The starting design was a 64-residue minibinder against YxaF, a putative bacterial helix-turn-helix transcriptional regulator.

Target sequence: MVSTISAARERVQATAERLFAERGYKAVTLRDIAQELGIRQASLYYHFPGGKEELYVTVTERGLQAHREGLEQAIAGAGDSLEASLRAILNWLATHAPVDVGRMLLADLPAISEEPRKRLTGLLVECLIQPIEQMLKAAQERREARPVDPRFAALAILSLAEVLHAHARLSGKEASELVEAALPMLLDGLRA

Starting sequence: SKEKKYILKKDAGDMFFRIENYTVSEDDKKEYREYIDFMRRYFEGDEEMDEFLDALDEIEELLN

The two are predicted to dock like this:
Amino acid sequence: MVSTISAARERVQATAERLFAERGYKAVTLRDIAQELGIRQASLYYHFPGGKEELYVTVTERGLQAHREGLEQAIAGAGDSLEASLRAILNWLATHAPVDVGRMLLADLPAISEEPRKRLTGLLVECLIQPIEQMLKAAQERREARPVDPRFAALAILSLAEVLHAHARLSGKEASELVEAALPMLLDGLRA
Amino acid sequence: SKEKKYILKKDAGDMFFRIENYTVSEDDKKEYREYIDFMRRYFEGDEEMDEFLDALDEIEELLN
């Protein structure tokens, strides 16, 4: 059984993760988080004495690890197929918490302390970029994918997934439908 | 130091939790007000701590 304190801490983390993902680090205040939860700002310091930065680091590490697990499972389930791998990756990313890699690297991470910035930058690479990059390298070794820069292609795939996530929310369409619409364009660009 | 700032912020959160969940004596309230005044002086002029200073105001209001 989860304690009342542990449940309150989890509510804080969940709300903060969503707000940071939607607005970015600088645009979210502890007051915003407290107001959405119907609690006082002082309560946040009980759970996270390090304040906004500690909260951001905590929820972002958790979110990146969850994405790593989801991507690795999606890629493993797809087998040795570029098309199946891309479909699984895009469906995972389009249906889970969005990650704006550009904003994180250029705005969010530069706004926090050096040590957690370096750690989160490493996790961003390890959890999001590397799984896709490694899948693309394997497809190139099988001669299924053309010899493009696999890191650049991974970043392009992550950016497309963010757009698909946003369009699904705005249009009300199923994320899988938007993935199927986008996939041929991506495959035609990547196939050997 | 960052360690001292962290400890003071933790003490404020713990203080709030106590006020919300337990009966606090008038002697304890006096000690809490004195500690809040100390924390305000410690962070005086530190613009990064404006949100924390708002949290101290919340705690002090509960002590009225």
């Amino acid at each position: 059984m989860v304690s009342t304190i542990s449940a309150a801490r989890e509510r804080v983390q969940a709300t903060a993760e969503r707000l940071f993902a939607e607005r970015g680090y600088k645009a979210v205040t502890l007051r915003d988080i407290a107001q959405e939860l119907g609690i006082r700002q002082a309560s946040l310091y009980y759970h996270f004495p390090g304040g906004k930065e500690e909260l951001y680091v905590t929820v972002t590490e958790r979110g990146l690890q969850a994405h790593r697990e989801g991507l690795e499972q999606a890629i493993a389930g797809a087998g040795d197929s570029l098309e199946a791998s891309l479909r699984a990756i895009l469906n995972w990313l389009a249906t889970h918490a969005p990650v704006d890699v550009g904003r994180m690297l250029l705005a969010d991470l530069p706004a926090i302390s050096e040590e957690p910035r370096k750690r989160l930058t490493g996790l961003l690479v390890e959890c999001l970029i590397q799984p896709i990059e490694q899948m693309l390298k394997a497809a190139q070794e099988r001669r299924e994918a053309r010899p493009v820069d696999p890191r650049f292609a991974a970043l392009a795939i992550l950016s497309l997934a963010e757009v698909l996530h946003a369009h699904a929310r705005l249009s009300g369409k199923e994320a899988s439908e938007l993935v199927e619409a986008a996939l041929p364009m991506l495959l035609d660009g990547l196939r050997a | 130091s960052k360690e001292k700032k962290y400890i003071l912020k933790k003490d404020a959160g713990d203080m709030f939790f106590r006020i919300e969940n337990y009966t606090v004596s008038e002697d304890d309230k006096k000690e809490y007000r004195e500690y809040i005044d100390f924390m305000r002086r410690y962070f005086e002029g530190d613009e990064e701590m404006d949100e924390f200073l708002d949290a101290l105001d919340e705690i002090e209001e509960l002590l009225n």

The binder met the target through its first and third helices. From helix 1, Lys2 hydrogen-bonded to target Ser113, Tyr6, Lys9 and Lys10 lay along target Tyr45, Pro49 and Gly50, and Phe16 and Phe17 covered neighboring patches. From helix 3, Glu51, Phe52, Asp54, Ala55, Glu58 and Ile59 faced target residues 29–31, 40–42 and 45.

All structures and binding changes described here were computed predictions, not experimental observations. Each step mutated the parent sequence, meaning the best binder up to that point.

## Step 1

In p.Lys9Ile + p.Phe16His, the binder gave up a lysine resting on target Tyr45 and a ring covering target Arg40, Ala42 and Ser43. The model rated this variant far less likely to bind. It could not be placed reliably, perhaps because the smaller, more polar histidine covered that patch poorly, although Ile9 may also have contributed.

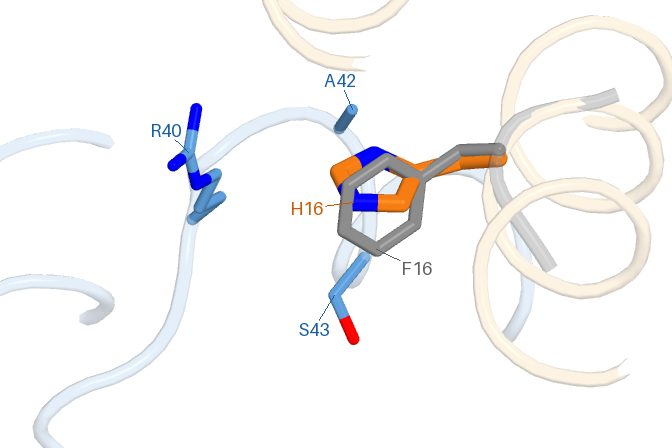
p.Phe16His laid onto the parent's pose, with the old side chain gray, the new one orange, and target Arg40, Ala42 and Ser43 blue. Throughout, dashed lines are the polar contacts of just the one model drawn; some don't hold up in repeat predictions, and the text doesn't count them.

## Step 2

The mutations p.Tyr6Met + p.Phe16His + p.Phe52Lys replaced rings touching target Pro49 and Gly50, the Ala42 patch, and Tyr45, respectively. Predicted binding became much less likely, and no dependable pose emerged. Lys52 put a charge where aromatic residues had met, a plausible cost on top of the other changes.

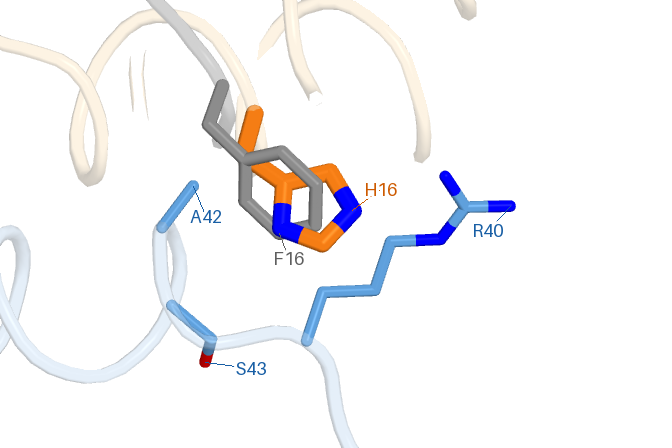
p.Phe16His laid onto the parent's pose beside target Arg40, Ala42 and Ser43.

## Step 3

With p.Tyr6Ile + p.Phe16Ala + p.Glu58Thr, two of those rings changed again, along with a glutamate hydrogen-bonded to the backbone of target Gln41 and Ala42. By the model, the chance of binding fell steeply. The pose was uncertain; alanine probably left the patch uncovered, and threonine may have been too short to reach the backbone.

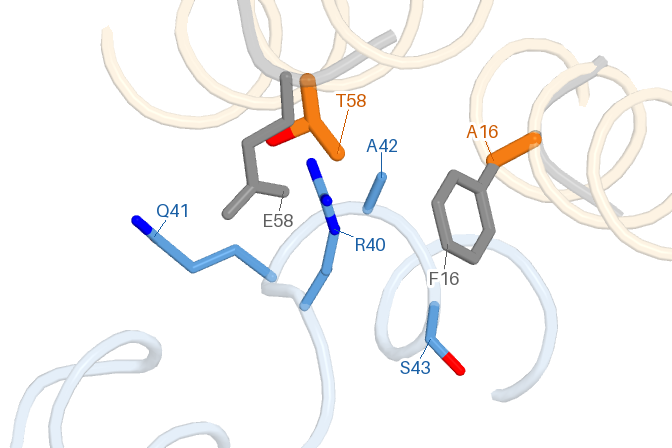
p.Glu58Thr and p.Phe16Ala laid onto the parent's pose near target Arg40, Gln41, Ala42 and Ser43.

## Step 4

The pair p.Tyr6Phe + p.Phe17Thr altered the ring on target Pro49 and Gly50 and the ring against target Ile5 and Tyr46. This design was far less likely to bind in the model, which found no convincing placement. Threonine's loss of nonpolar surface seemed a likelier cause than the missing hydroxyl at position 6, but the two were not separated.

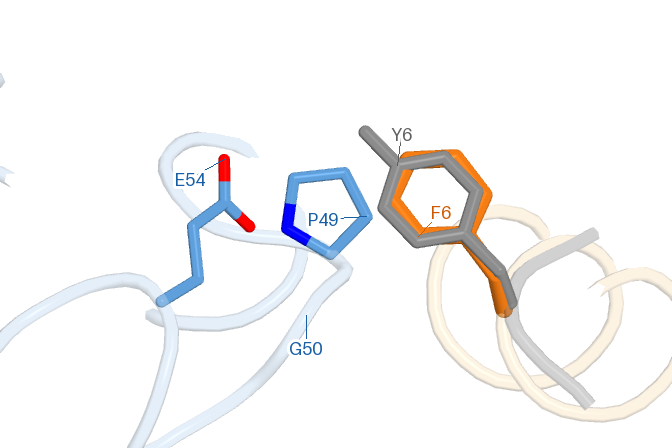
p.Tyr6Phe near target Pro49, Gly50 and Glu54.

## Step 5

In p.Glu51Asp + p.Ala55Pro, the original glutamate had touched target Thr29 and Leu30, hydrogen-bonding to the latter's backbone, while the alanine sat against target Gln41, Ala42 and Tyr45. The variant was more likely to bind, by the model, and became the parent sequence.

Pro55 kept the alanine's partners, Asp51 only grazed target Gln41 and Tyr45, and binder Glu58 gained a salt bridge to target Arg40. Proline usually strains a helix, but its compact ring may have fitted this site. Neither mutation could be credited alone.

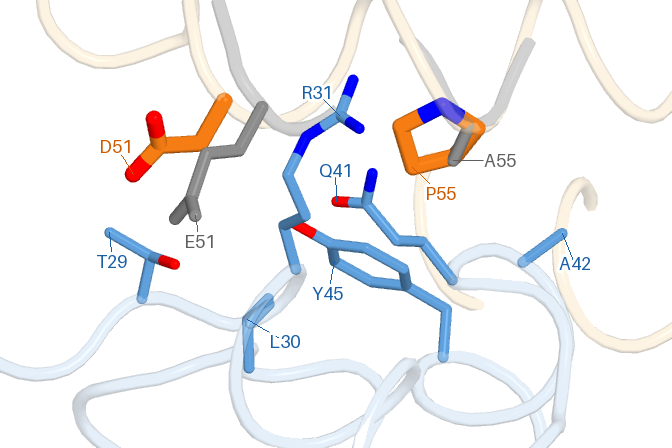
p.Ala55Pro and p.Glu51Asp among target Thr29, Leu30, Arg31, Gln41, Ala42 and Tyr45.

## Step 6

Next came p.Tyr6Phe + p.Phe17Trp + p.Glu61Asp. Tyr6 had lain on target Pro49 and Gly50, Phe17 had met Ile5 and Tyr46, and Glu61 formed a salt bridge with target Arg40 in this parent. The model judged binding less likely. Both new rings kept their partners, but the shorter Asp61 made no lasting contact and binder Glu58 also lost its bridge to Arg40. Weaker charge pairing may have contributed.

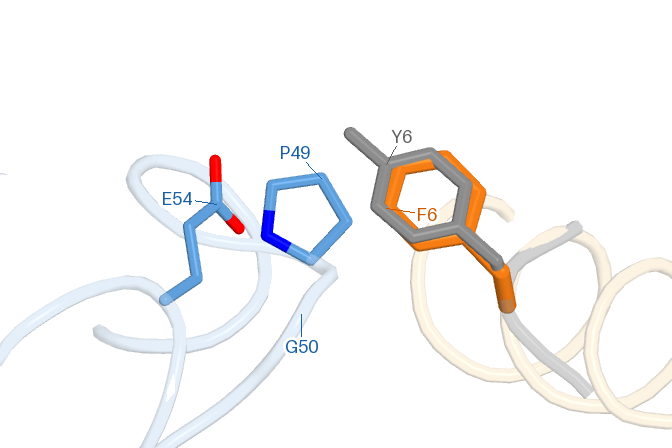
p.Tyr6Phe beside target Pro49, Gly50 and Glu54.

## Step 7

The set p.Lys9Glu + p.Phe16Ile + p.Phe17Ile reversed the charge beside target Tyr45 and replaced the rings on the Ala42 and Ile5 patches. Binding was predicted to be far less likely, with no reliable arrangement of the complex. Isoleucine is hydrophobic, but its branched shape presumably could not reproduce a broad aromatic face.

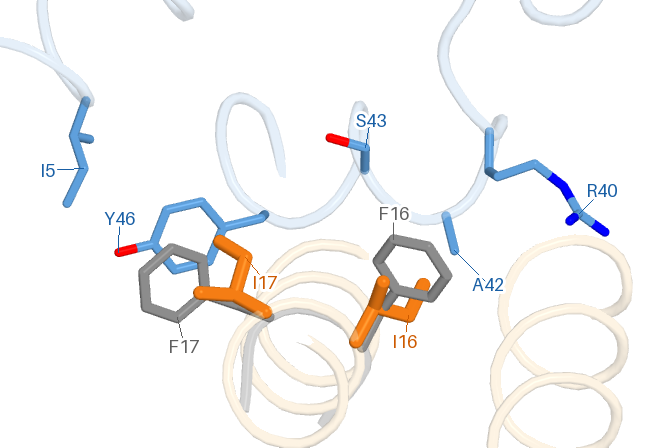
p.Phe16Ile and p.Phe17Ile laid onto the parent's pose near target Ile5, Arg40, Ala42, Ser43 and Tyr46.

## Step 8

Before p.Lys9Gly + p.Asp51Gln + p.Asp54Tyr, Lys9 leaned on target Tyr45, Asp51 brushed Gln41 and Tyr45, and Asp54 had a salt bridge to target Arg31 and a hydrogen bond to Gln41. The modelled likelihood of binding went down.

Gln51 touched target Leu30 and hydrogen-bonded to Tyr45 and the Lys52 backbone, while binder Phe52 reached target Gly50 and Gly51. However, Gly9 made only faint contact, Tyr54 lay against Gln41 without the old polar bonds, and binder Tyr6, Pro55 and Glu58 lost contacts. These losses apparently outweighed the gains.

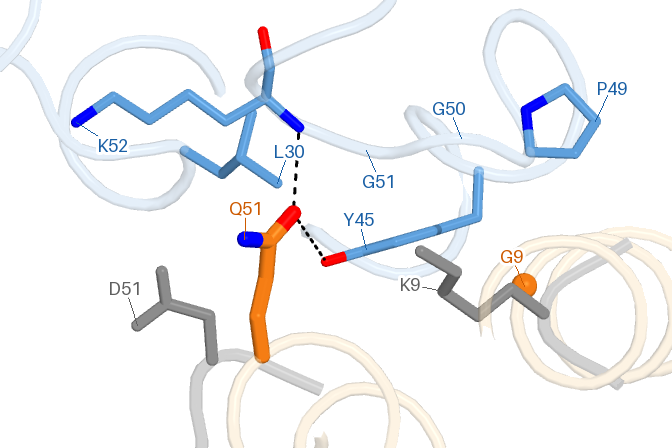
p.Asp51Gln and p.Lys9Gly near target Leu30, Tyr45, Pro49, Gly50, Gly51 and Lys52.

## Step 9

The mutations p.Phe16Leu + p.Glu61Arg changed the ring over target Arg40, Ala42 and Ser43 and the acid paired with Arg40. The result was much less likely to bind, according to the model, and had no trustworthy pose. Arg61 could have repelled the target's arginine, while leucine offered less surface than phenylalanine.

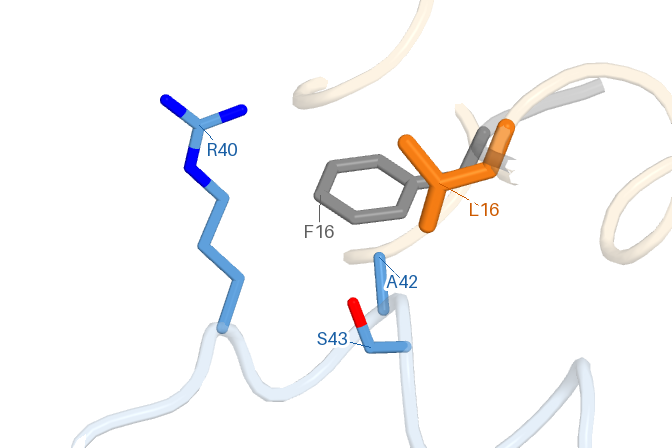
p.Phe16Leu with target Arg40, Ala42 and Ser43.

## Step 10

In p.Lys10Arg + p.Asp14Pro + p.Glu58Ala, the outgoing lysine touched target Pro49, the aspartate skimmed Tyr46, and the glutamate bonded to Arg40 and the Gln41–Ala42 backbone. The model gave a sharply lower chance of binding and no settled pose. Alanine could not supply the glutamate's polar bonds, and proline may have distorted binder helix 1.

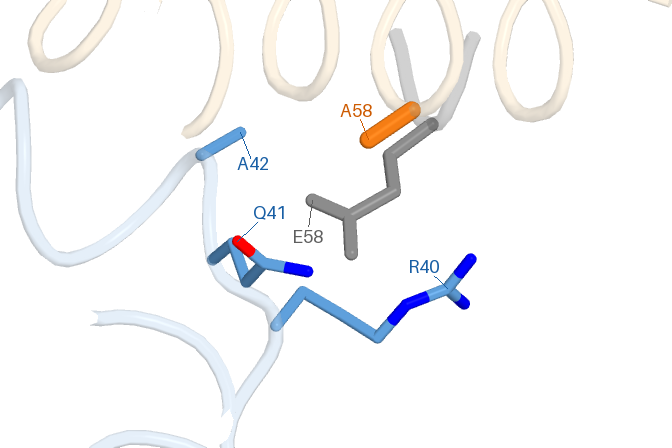
p.Glu58Ala laid onto the parent's pose beside target Arg40, Gln41 and Ala42.

## Step 11

The combination p.Tyr6His + p.Lys9Leu + p.Phe52Ile replaced the ring on target Pro49 and Gly50 and two residues flanking target Tyr45. It was predicted to be far less likely to bind. With the pose unresolved, the cause remained unclear, though aliphatic replacements may have fitted Tyr45 poorly.

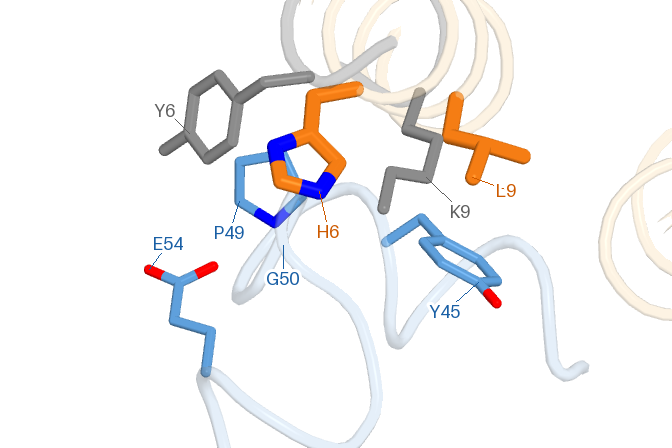
p.Tyr6His and p.Lys9Leu near target Tyr45, Pro49, Gly50 and Glu54.

## Step 12

All of the residues replaced in p.Phe16Leu + p.Glu58Thr + p.Glu61His had contacted target Arg40, the glutamates through salt bridges. Binding again became much less likely in the model, which could not position the binder with confidence. Removing both acids and the ring probably left this region with little to hold it.

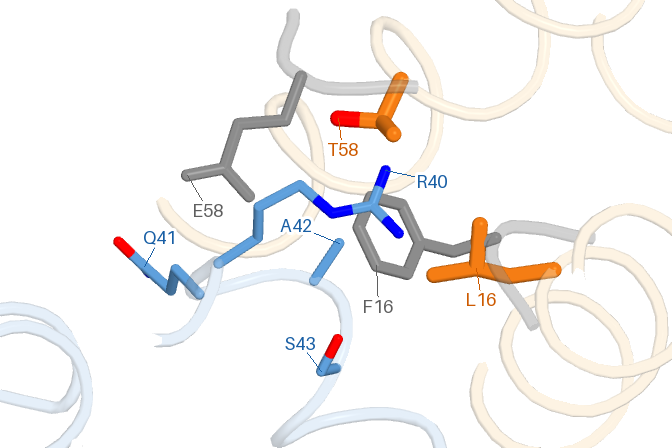
p.Glu58Thr and p.Phe16Leu with target Arg40, Gln41, Ala42 and Ser43.

## Step 13

With p.Phe16Trp + p.Asp50Glu + p.Asp51Glu, the ring on target Arg40, Ala42 and Ser43 was exchanged, as were a noncontacting aspartate and one grazing target Gln41 and Tyr45. The model found this variant more likely to bind, and it was carried forward.

Trp16 covered target Ala42 and Ser43 and reached Tyr46, while binder Leu62 came against Arg40. Glu50 stayed off the target, and Glu51 lightly touched Leu30 and Gln41. The larger indole was a plausible, though not isolated, source of the gain. Binder Glu58 and Glu61 both lost their salt bridges to Arg40, suggesting that these were dispensable.

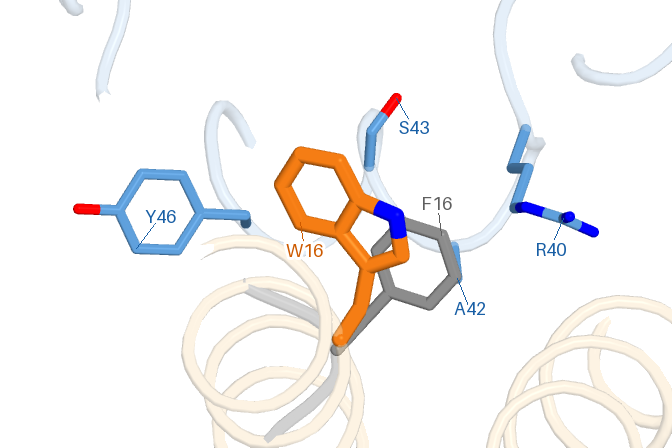
p.Phe16Trp with target Arg40, Ala42, Ser43 and Tyr46.

## Step 14

The pair p.Phe17Asp + p.Asn21Phe replaced the ring against target Ile5 and Tyr46 and an asparagine just reaching target Met1. By the model, the design was far less likely to bind. Asp17 retained Tyr46 but lost Ile5, and Phe21 found no stable partner. A small, charged group probably suited this nonpolar patch badly.

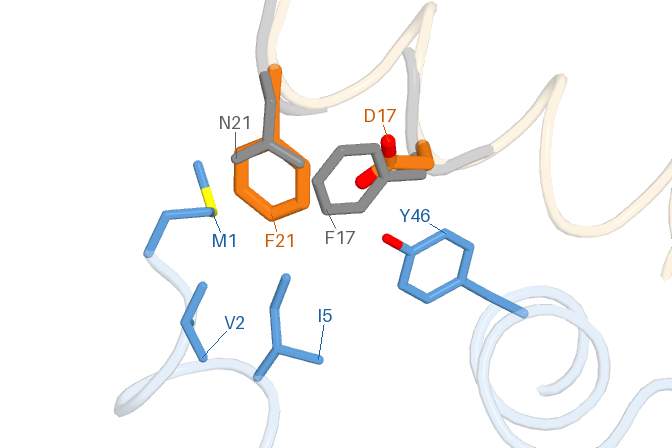
p.Phe17Asp and p.Asn21Phe near target Met1, Val2, Ile5 and Tyr46.

## Step 15

In p.Trp16Tyr + p.Glu31Ile + p.Asp54Glu, the old residues were the indole on target Ala42, Ser43 and Tyr46, a helix 2 glutamate without target contact, and the aspartate paired with target Arg31. The predicted chance of binding dropped greatly.

Tyr16 exchanged target Tyr46 for Arg40, which binder Leu62 released and Glu61 bridged again. Ile31 made no contact, while Glu54 kept Arg31 and added a hydrogen bond to target Gln41. Losing the indole's reach was a plausible cause, although Ile31 could have affected the fold.

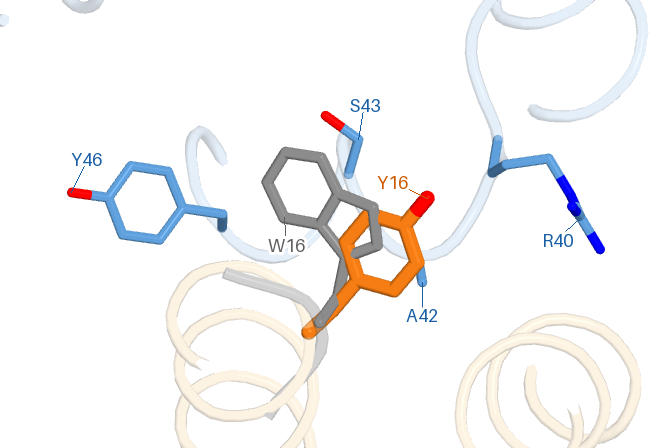
p.Trp16Tyr with target Arg40, Ala42, Ser43 and Tyr46.

## Step 16

The mutations p.Phe17Leu + p.Glu51Asp changed the ring meeting target Ile5 and Tyr46 and the acid lightly touching Leu30 and Gln41. The model considered binding far less likely. Leu17 touched only Tyr46, and Asp51 skimmed target Gln41 and Tyr45. Because Asp51 had been tolerated earlier, the lost Ile5 contact was the stronger suspect.

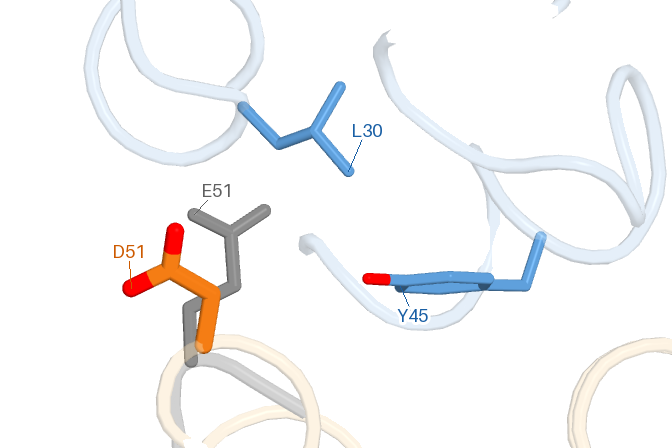
p.Glu51Asp near target Leu30 and Tyr45.

## Step 17

Before p.Ile7Arg + p.Asp54Glu + p.Pro55Ala, Ile7 had no regular target partner, Asp54 paired with target Arg31, and Pro55 sat against Gln41, Ala42 and Tyr45. This variant was more likely to bind, by the model, and became the parent sequence.

Arg7 stayed clear of the target, Ala55 kept the proline's partners, and Glu54 retained Arg31 while hydrogen-bonding to target Gln41. Binder Glu51 gained contact with target Thr29 and hydrogen bonds to Gln41 and the Arg31 backbone. A longer acid and a more regular helix may together have seated helix 3 better.

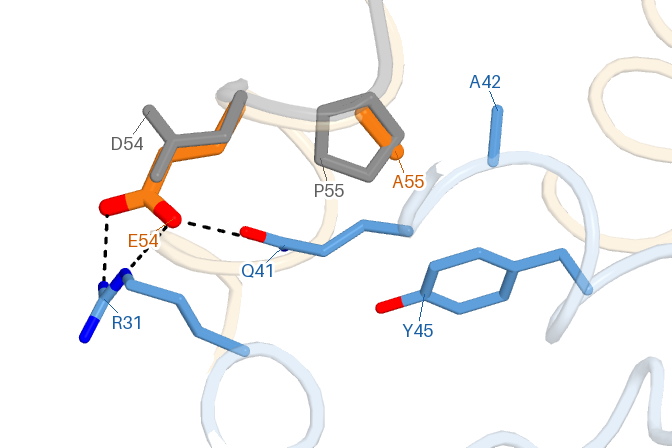
p.Pro55Ala and p.Asp54Glu with target Arg31, Gln41, Ala42 and Tyr45.

## Step 18

The set p.Tyr6Phe + p.Ala55Val + p.Glu61Gln altered the ring on target Pro49 and Gly50, the alanine against Gln41, Ala42 and Tyr45, and a glutamate now only brushing Arg40. Modelled binding became far less likely.

Phe6 and Val55 kept their partners, and Gln61 made no lasting contact. Binder Glu51 and Glu54 lost hydrogen bonds to target Gln41, as did the binder Phe52 backbone to Tyr45. Branched valine may have wedged helix 3 away, though it was not tested alone.

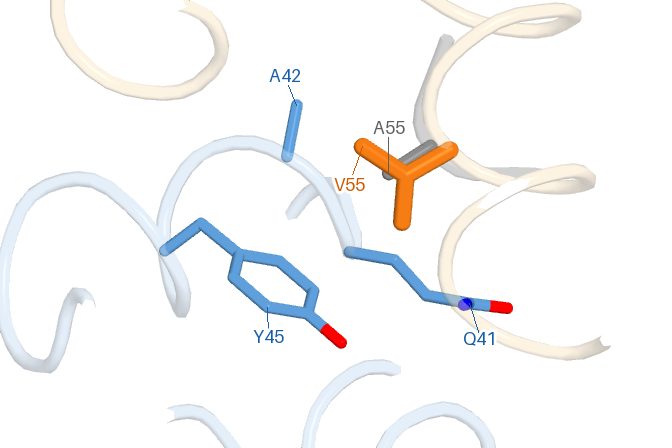
p.Ala55Val against target Gln41, Ala42 and Tyr45.

## The final design and the target's preferences

The best design came from step 17. It had a confidently modelled interface and was predicted to be far more likely to bind than the start. Positions 51 and 55 had reverted, leaving p.Ile7Arg + p.Phe16Trp + p.Asp50Glu + p.Asp54Glu as the net change.

Final sequence: SKEKKYRLKKDAGDMWFRIENYTVSEDDKKEYREYIDFMRRYFEGDEEMEEFLEALDEIEELLN

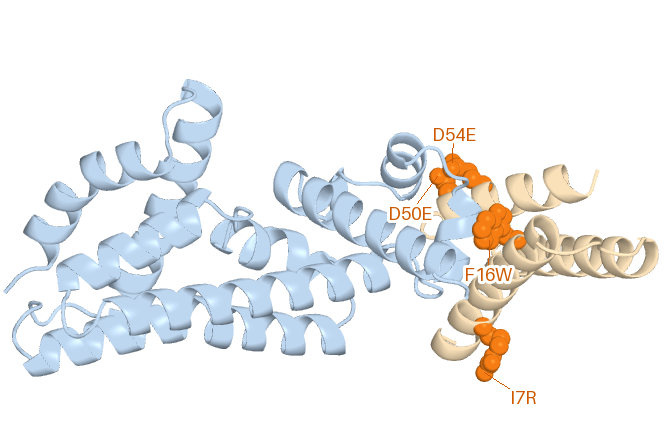
The final complex, with the target pale blue, the binder pale orange, and side chains differing from the start as orange spheres.

Because mutations always came in groups, preferences at single positions remained inferences. On binder helix 1, the predictions favored large aromatics: Trp16 across target Ala42, Ser43 and Tyr46, Phe17 against Ile5 and Tyr46, and Tyr6 on Pro49 and Gly50. Lys9 and Lys10 were best retained beside target Tyr45 and Pro49.

On helix 3, they favored long acids: Glu51 near target Thr29 and Leu30, Glu54 paired with Arg31, and Glu58 at the Gln41–Ala42 backbone. They also favored a compact residue at 55 and nonpolar support from Phe52, Ile59 and Leu62 on target Tyr45, Ala42 and Arg40, respectively. Salt bridges to Arg40 appeared optional. The predictions argued against smaller side chains at 16, replacing Tyr6, Phe17 or Phe52, shortening Glu58, removing the acid at 54, and placing valine at 55.